Side-chain changes in a minibinder against a FecR family protein

The target is a FecR family protein from Pseudomonadaceae.

Target sequence: MSVPMLSPEQIREATQWQARLWSEDATEEDIAACARWRQGDPAHEYAWQQLQQLQSRFDAVPAASGRRILAARRGLSRRQLLAVAGLLGGSASLAGVGTRQQWQPLLADQRTGTGEMRSLRLNDGTRLQLNTATSLNLHSNASGHQVQLLQGELLIDSPEHAWPLQLDCRDARITARNSRLCLRQNAEDSLLTVLAGSADLQLQQQQSSVTLSAGKAVRFSAQGIAPTQAANPNQLAWTTGRLVAERQSLPQFVSELARYHPGVLRVAPGLADLHLTGVFSLKDTHATLARLSTILPVKLRYISRYWVSVEPA

Starting minibinder sequence: MLTQEQQKKLFEFMMKALEYAKEQGAKNLEVEINADEVLVKATLEKPDGKKYNLYIQFKDGEISIKEIIQ

Predicted starting complex, target first:
Amino acid sequence: MSVPMLSPEQIREATQWQARLWSEDATEEDIAACARWRQGDPAHEYAWQQLQQLQSRFDAVPAASGRRILAARRGLSRRQLLAVAGLLGGSASLAGVGTRQQWQPLLADQRTGTGEMRSLRLNDGTRLQLNTATSLNLHSNASGHQVQLLQGELLIDSPEHAWPLQLDCRDARITARNSRLCLRQNAEDSLLTVLAGSADLQLQQQQSSVTLSAGKAVRFSAQGIAPTQAANPNQLAWTTGRLVAERQSLPQFVSELARYHPGVLRVAPGLADLHLTGVFSLKDTHATLARLSTILPVKLRYISRYWVSVEPA
Amino acid sequence: MLTQEQQKKLFEFMMKALEYAKEQGAKNLEVEINADEVLVKATLEKPDGKKYNLYIQFKDGEISIKEIIQ
């Protein structure tokens, strides 16, 4: 018997009913309306039952002292919110009117959450390393590997005898063979870095193209291709869980660290003249943040477990 | 349509967001799913007697929690 597939709207509706019935001012009319909603579609009843199963896990321990119970589980909730945050990167796309294009990030073949990095190997020895909050589709056949980067940052290492690679992103198509390359897609532009071999980049919406050799990088957008520049090997430190700063401004450093932090990192005004040099861990962003206060005249203010402000000491 | 794994994760997030809001003593919880974010909204009254709007937002792979005085 197959499990019903649900839309995000059906899950939202079930969650909304749970919230309404949980309320202190819930009425018998609310209960009846929820029952009618559950009876109106087998998918609604299924969604409702999934929430009841989760709720019963929480209610199996009486909540007579909710503080003690919740305190015991708060250490887990942060990590669990991190896992769901990765899912929600795509869920926001599904909230709208239910079109297929708004659902594509949730349907991605490979997805990493915030702070998650993943490696995988294809059948010809090609390796993919996905950075934080990355989504991609992958299709391989006798003609080669077709990778569609939907969001995030990806390192591809194609060994000598690997199949040809076609890497599509928002603004461009990249083709390569026997190469090592990194593509980072930002909100307004993207950066292609070629570490070994070569790659051809062609914009999707224009006739512009460029061929990059090893040791080169290029920024591009839908509007054009910037001049070729030297590759920066520090860009790849994330593949070993590191963030490298070389006289980097504090706001720029925190902006990069924030990519790996599940929540909000802010830098107070007036700290842009502070710079730092060093190698920092991406595996424990709180430890890295704490280290800032030992090397710069700053302090950390935790507004919540997820919201940290870097402020003048 | 969501895969079974995606459905499970979204249910887990929704329940945990509701439990967080309940822990804060929040009321009038609403869930919105927009093109680029998922938002749980609620209201709460803190021991100082002031009323706040609570927002638990997921956007661009990030979770933010904001309390804005009414």

All structures and effects on binding described here are computed predictions rather than measurements.

The first variant carries I69E, in the binder's fourth strand, and its predicted affinity is essentially unchanged. The binder shifts on the target, but neither isoleucine nor glutamate makes a lasting contact, so the new charge has no evident partner. The starting design remains the parent sequence.

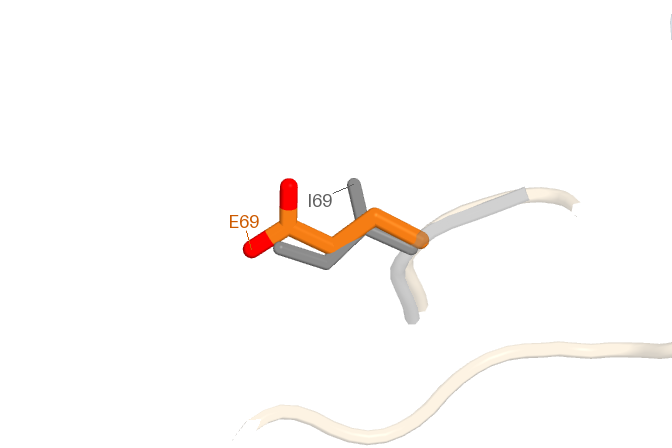
Binder change I69E, with the old side chain in gray and the new one in orange; target residues, blue in other close-ups, are too distant to appear. In every panel, a dashed line is a polar contact in that particular model; only those that persist from model to model count as bonds in the text.

E30A/N34S/I63E also leaves predicted affinity about the same. In the binder's first strand, position 30 only grazes target Q16 as either glutamate or alanine. Position 34, in the same strand, and position 63, in the fourth, have no stable partner before or after. The binder adopts a different placement, and the changes are not kept.

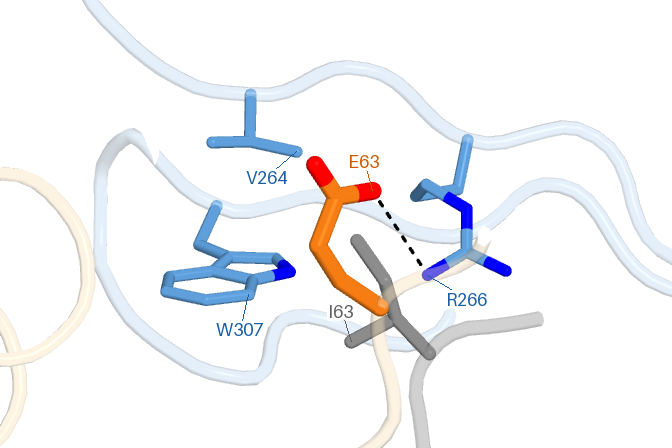
Binder change I63E with target V264, R266 and W307.

With F13N/E19F/N34D, little effect on affinity is expected. In the binder's helix, position 13 loses a faint contact with target L88, and position 19 trades target F58 for A85. Binder D34 forms salt bridges with target R266 and R301 and lies against I303 and W307. Gains and losses may offset one another, and the parent sequence stays.

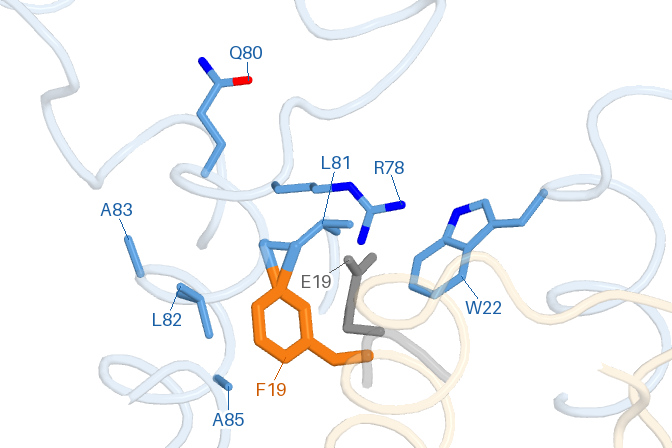
Binder change E19F with target residues including W22, L81 and A85.

F11N, in the binder's helix, is expected to reduce affinity. The parent's phenylalanine sits among target L6, I11, A47, Q50 and L51, a largely nonpolar patch. The variant cannot be placed reliably on the target, so its contacts are unknown. A small polar amide probably suits this patch poorly, since burying it sacrifices hydrogen bonds to water. F11 is retained.

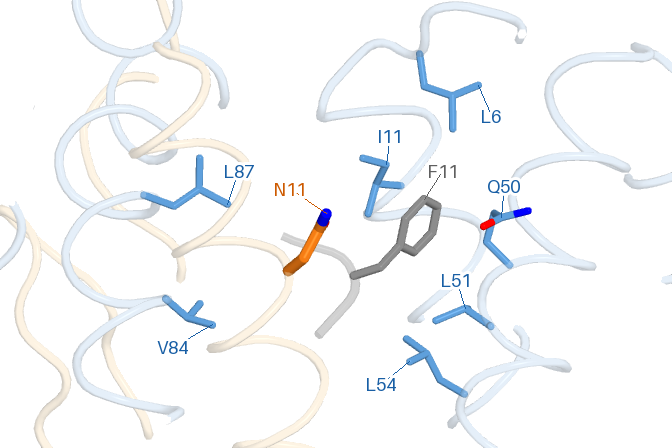
Binder change F11N, overlaid on the parent complex, with target residues including L6, I11, Q50 and L51.

For L2E/E23D/F58M, predicted affinity is similar to the parent's, although the bound arrangement is uncertain. In the parent, binder L2, in the opening loop, shares a backbone hydrogen bond with target L6 and touches P8 and L94. Binder E23, in the helix, brushes target R74, while binder F58, in the third strand, has no regular partner. Without a dependable structure, this is weak evidence of tolerance, and the changes are set aside.

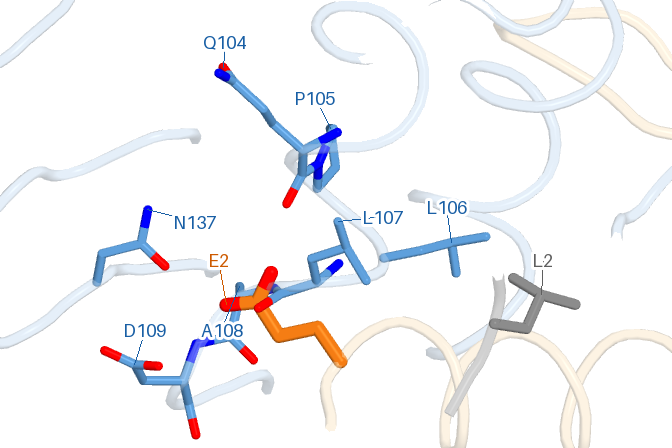
Binder change L2E, overlaid on the parent complex, with target Q104 through D109 and N137.

The next variant carries L29V, and predicted affinity increases. In the loop before the binder's first strand, leucine and valine both rest on target A19 and make a backbone hydrogen bond to target Q16, so the contacts do not explain the gain. The binder does shift, and the shorter, beta-branched valine may favor the extended backbone entering the strand. This variant becomes the parent sequence.

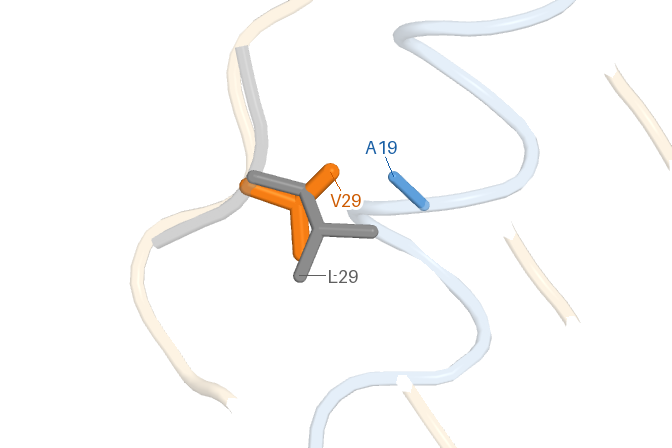
Binder change L29V with target A19.

K66M, in the binder's fourth strand, makes no appreciable difference to predicted affinity. Lysine has no persistent contact, whereas methionine meets target V84 with the binder placed differently. That nonpolar pairing brings no apparent net benefit, and K66 stays.

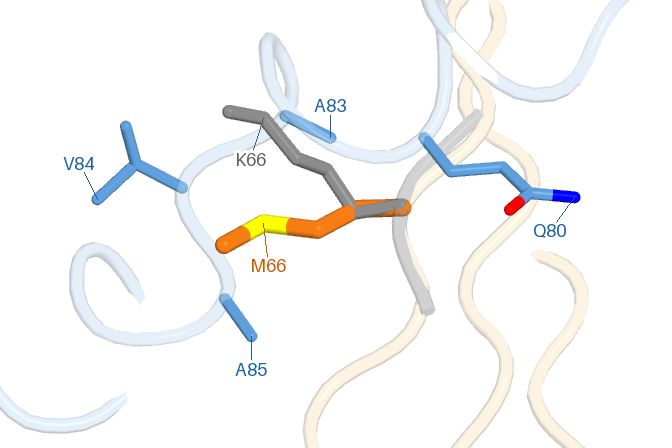
Binder change K66M with target Q80, A83, V84 and A85.

With L10D, in the binder's helix, predicted affinity decreases sharply. Leucine lies against target I11, a residue also contacted by binder Q7 and F11. The variant has no reliable bound structure. A likely cause is the cost of burying a charged carboxylate in this hydrophobic cluster, perhaps compounded by aspartate's low helix propensity. The parent keeps L10.

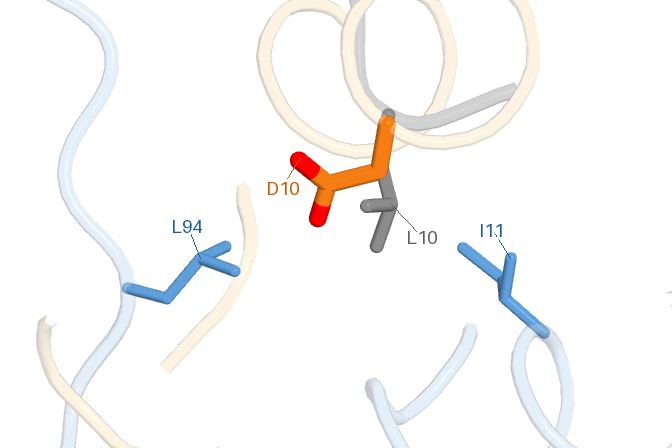
Binder change L10D, overlaid on the parent complex, with target I11 and L94.

Q4F/F11V/I68Y is expected to bind about as well as the parent. Early in the binder's helix, position 4 exchanges its contact with target V3 for glancing ones with M5 and Y46, while position 68, in the fourth strand, stays unengaged. Binder V11 still reaches target I11, Q50 and L51, though no longer L6 or A47. Set beside F11N, this suggests that nonpolar character matters more here than an aromatic ring, but the accompanying changes could mask a cost. None is carried forward.

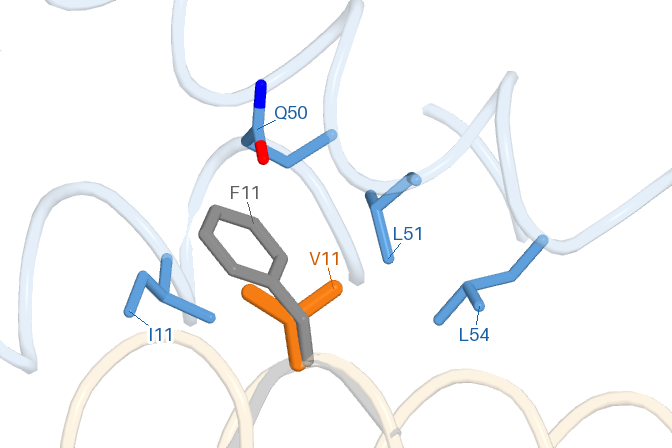
Binder change F11V with target I11, Q50, L51 and L54.

After E37Y, in the binder's second strand, predicted affinity holds roughly level. Tyrosine reaches target W307, where glutamate has no consistent partner, but the binder moves and its Q7 loses touch with target I11. The aromatic contact may merely compensate for that loss. The parent sequence stands.

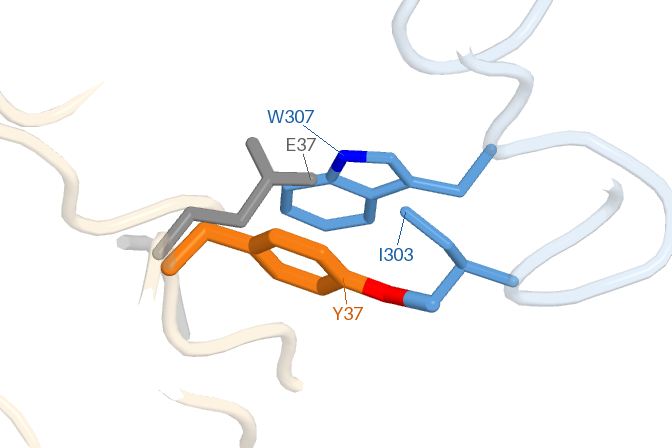
Binder change E37Y with target I303 and W307.

E67D, in the binder's fourth strand, decreases predicted affinity. Glutamate makes no lasting contact, whereas aspartate forms a salt bridge with target R111 and backbone hydrogen bonds with T114. In the shifted complex, binder E37 also pairs with target R266, and binder L39 meets target W307. These added contacts do not account for the decrease, a reminder that a more richly connected model need not be a more favorable one. The change is dropped.

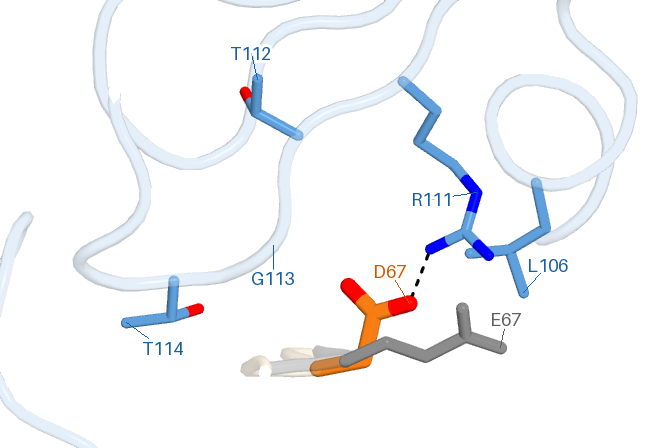
Binder change E67D with target L106 and R111 through T114.

K16F, in the binder's helix, is expected to enhance affinity greatly. Lysine lies against target F58 and L81, hydrophobic residues with no opposite charge to offer it. The binder shifts, and phenylalanine has no consistent partner in this variant's model, so direct contacts leave the gain unexplained. Removing a charge from nonpolar surroundings is one plausible contribution. K16F joins L29V in the parent sequence.

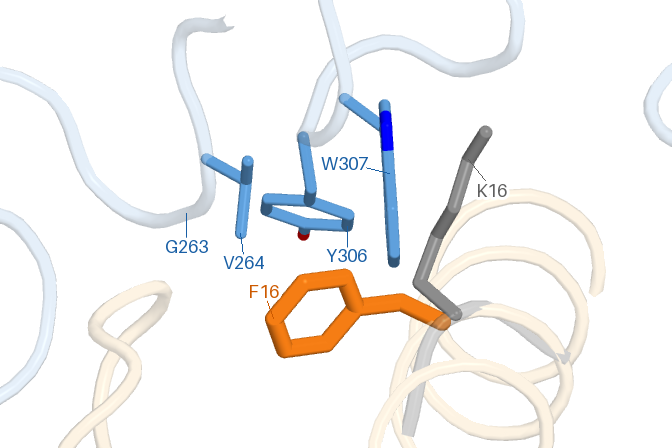
Binder change K16F with target G263, V264, Y306 and W307.

With F13V/M14S/E19Y, all in the binder's helix, predicted affinity increases. Binder V13 touches target Y306, where F13 has no regular contact, and binder S14 keeps methionine's contact with target T15. Binder Y19 rests on target W22 and F58, as glutamate does, and adds a hydrogen bond to D59. Tyrosine seems well suited, offering a ring to the aromatic pair and a hydroxyl to a carboxylate that glutamate could repel. No variant isolates these changes, so the credit belongs to the set, and all three enter the parent sequence.

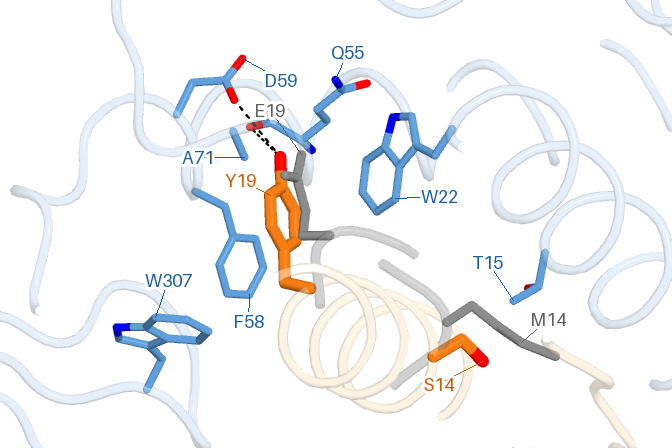
Binder changes E19Y and M14S with target residues including T15, W22, F58 and D59.

Q7M, early in the binder's helix, has little effect on predicted affinity. Glutamine donates a hydrogen bond to the backbone of target L6 and touches both L6 and I11. Methionine gives up the bond, keeps both neighbors and adds target M5, while binder Q4 parts from target V3. Nonpolar contact may substitute for the polar one. The change is not adopted.

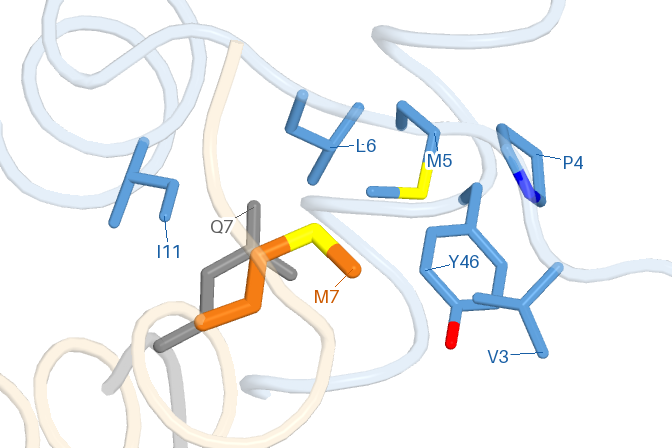
Binder change Q7M with target V3 through L6, I11 and Y46.

N34D, now made alone, leaves predicted affinity much as it is. Asparagine only skims target P8, whereas aspartate forms a salt bridge with target R266 and contacts W307. Meanwhile, binder L2 loses its backbone hydrogen bond and packing with target L6, which may cancel the benefit. As in F13N/E19F/N34D, the charge pairing comes with no net advantage, and N34 stays.

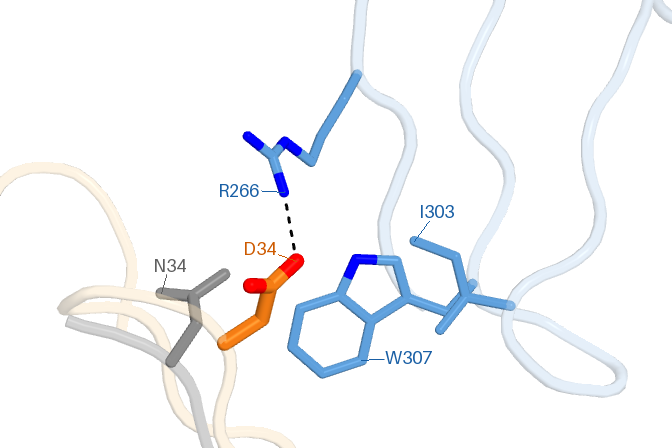
Binder change N34D with target R266, I303 and W307.

K9L, in the binder's helix, is expected to reduce affinity. Lysine lies against target R305, an apparently unfavorable meeting of positive charges, and leucine contacts target R266 instead. As the binder shifts, its E12 gains a salt bridge to target R266, but its K27 loses one to target E24. Binder V13 moves from target Y306 to W307, and binder F16 loses a contact that it makes with target V264 in the current parent. This rearrangement may cost more than relieving the repulsion saves, and K9 is retained.

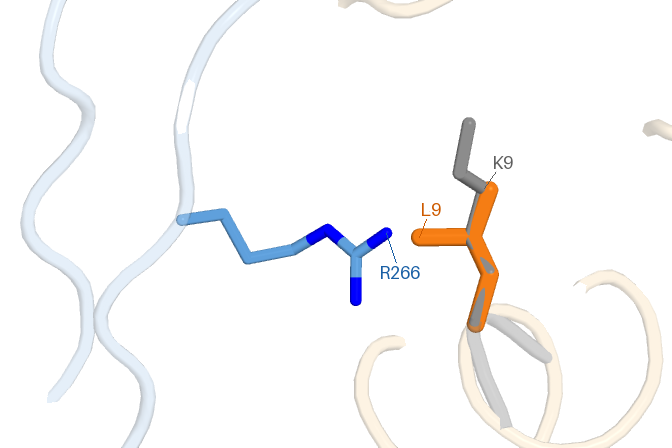
Binder change K9L with target R266.

For K59N, in the binder's third strand, predicted affinity is practically unaltered. Neither side chain engages the target consistently. A shift separates binder K9 from the like charge of target R305 without evident benefit, and the change is not kept.

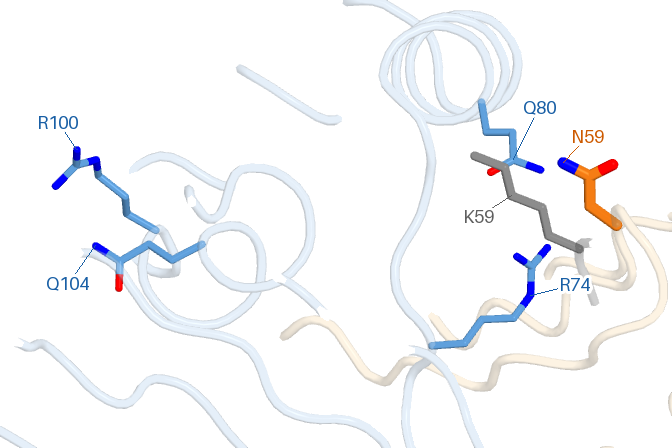
Binder change K59N with target R74, Q80, R100 and Q104.

The best design overall carries F13V/M14S/K16F/E19Y/L29V. Its predicted affinity is far higher than that of the starting design, and its interface is modelled with confidence.

Final sequence: MLTQEQQKKLFEVSMFALYYAKEQGAKNVEVEINADEVLVKATLEKPDGKKYNLYIQFKDGEISIKEIIQ

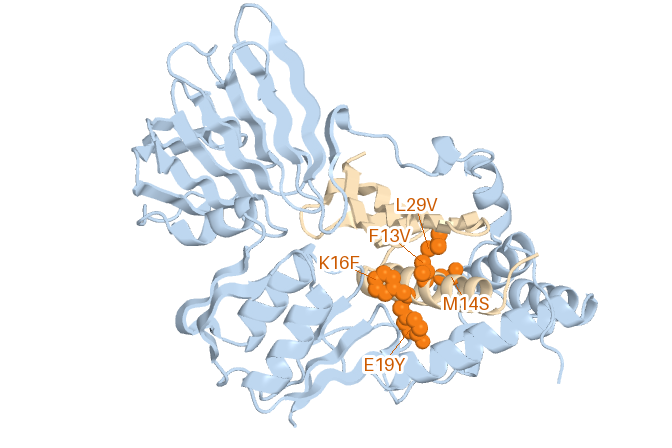
The whole final complex, with the target in pale blue, the binder in pale orange and side chains that differ from the start as orange spheres.

Against this target, the predictions favor a helix with a largely nonpolar binding face. Binder L10 and F11 cover the patch around target I11, and both positions appear to need hydrophobic side chains, with valine tolerated at 11 in one combination. Binder M15 and L18, never varied, continue this face toward target W22. Farther along the helix, aromatic residues feature in the favored variants: in the final model, binder F16 meets target G263, V264 and W307, and binder Y19 joins target W22, F58 and D59. Tyrosine is supported only together with the smaller V13 and S14.

Around the helix, binder L2 and Q7 hydrogen-bond to the backbone of target L6, and the backbones of binder V29 and V31 bond to target Q16, with valine preferred to leucine at 29. Binder I33 adds nonpolar contact with target P8 and I11. Salt bridges link binder E5 and E12 to target R305, binder E23 to target R266, and binder K27 to target E24.

The predictions disfavor aspartate at binder position 10 and asparagine at 11, and by inference other small polar groups in that cluster. They also disfavor K9L and E67D, harmless as those changes may look. Extra contacts from binder strand positions 34, 37 and 66 bring no expected gain, so the helix face and its neighboring backbone hydrogen bonds are the features to preserve.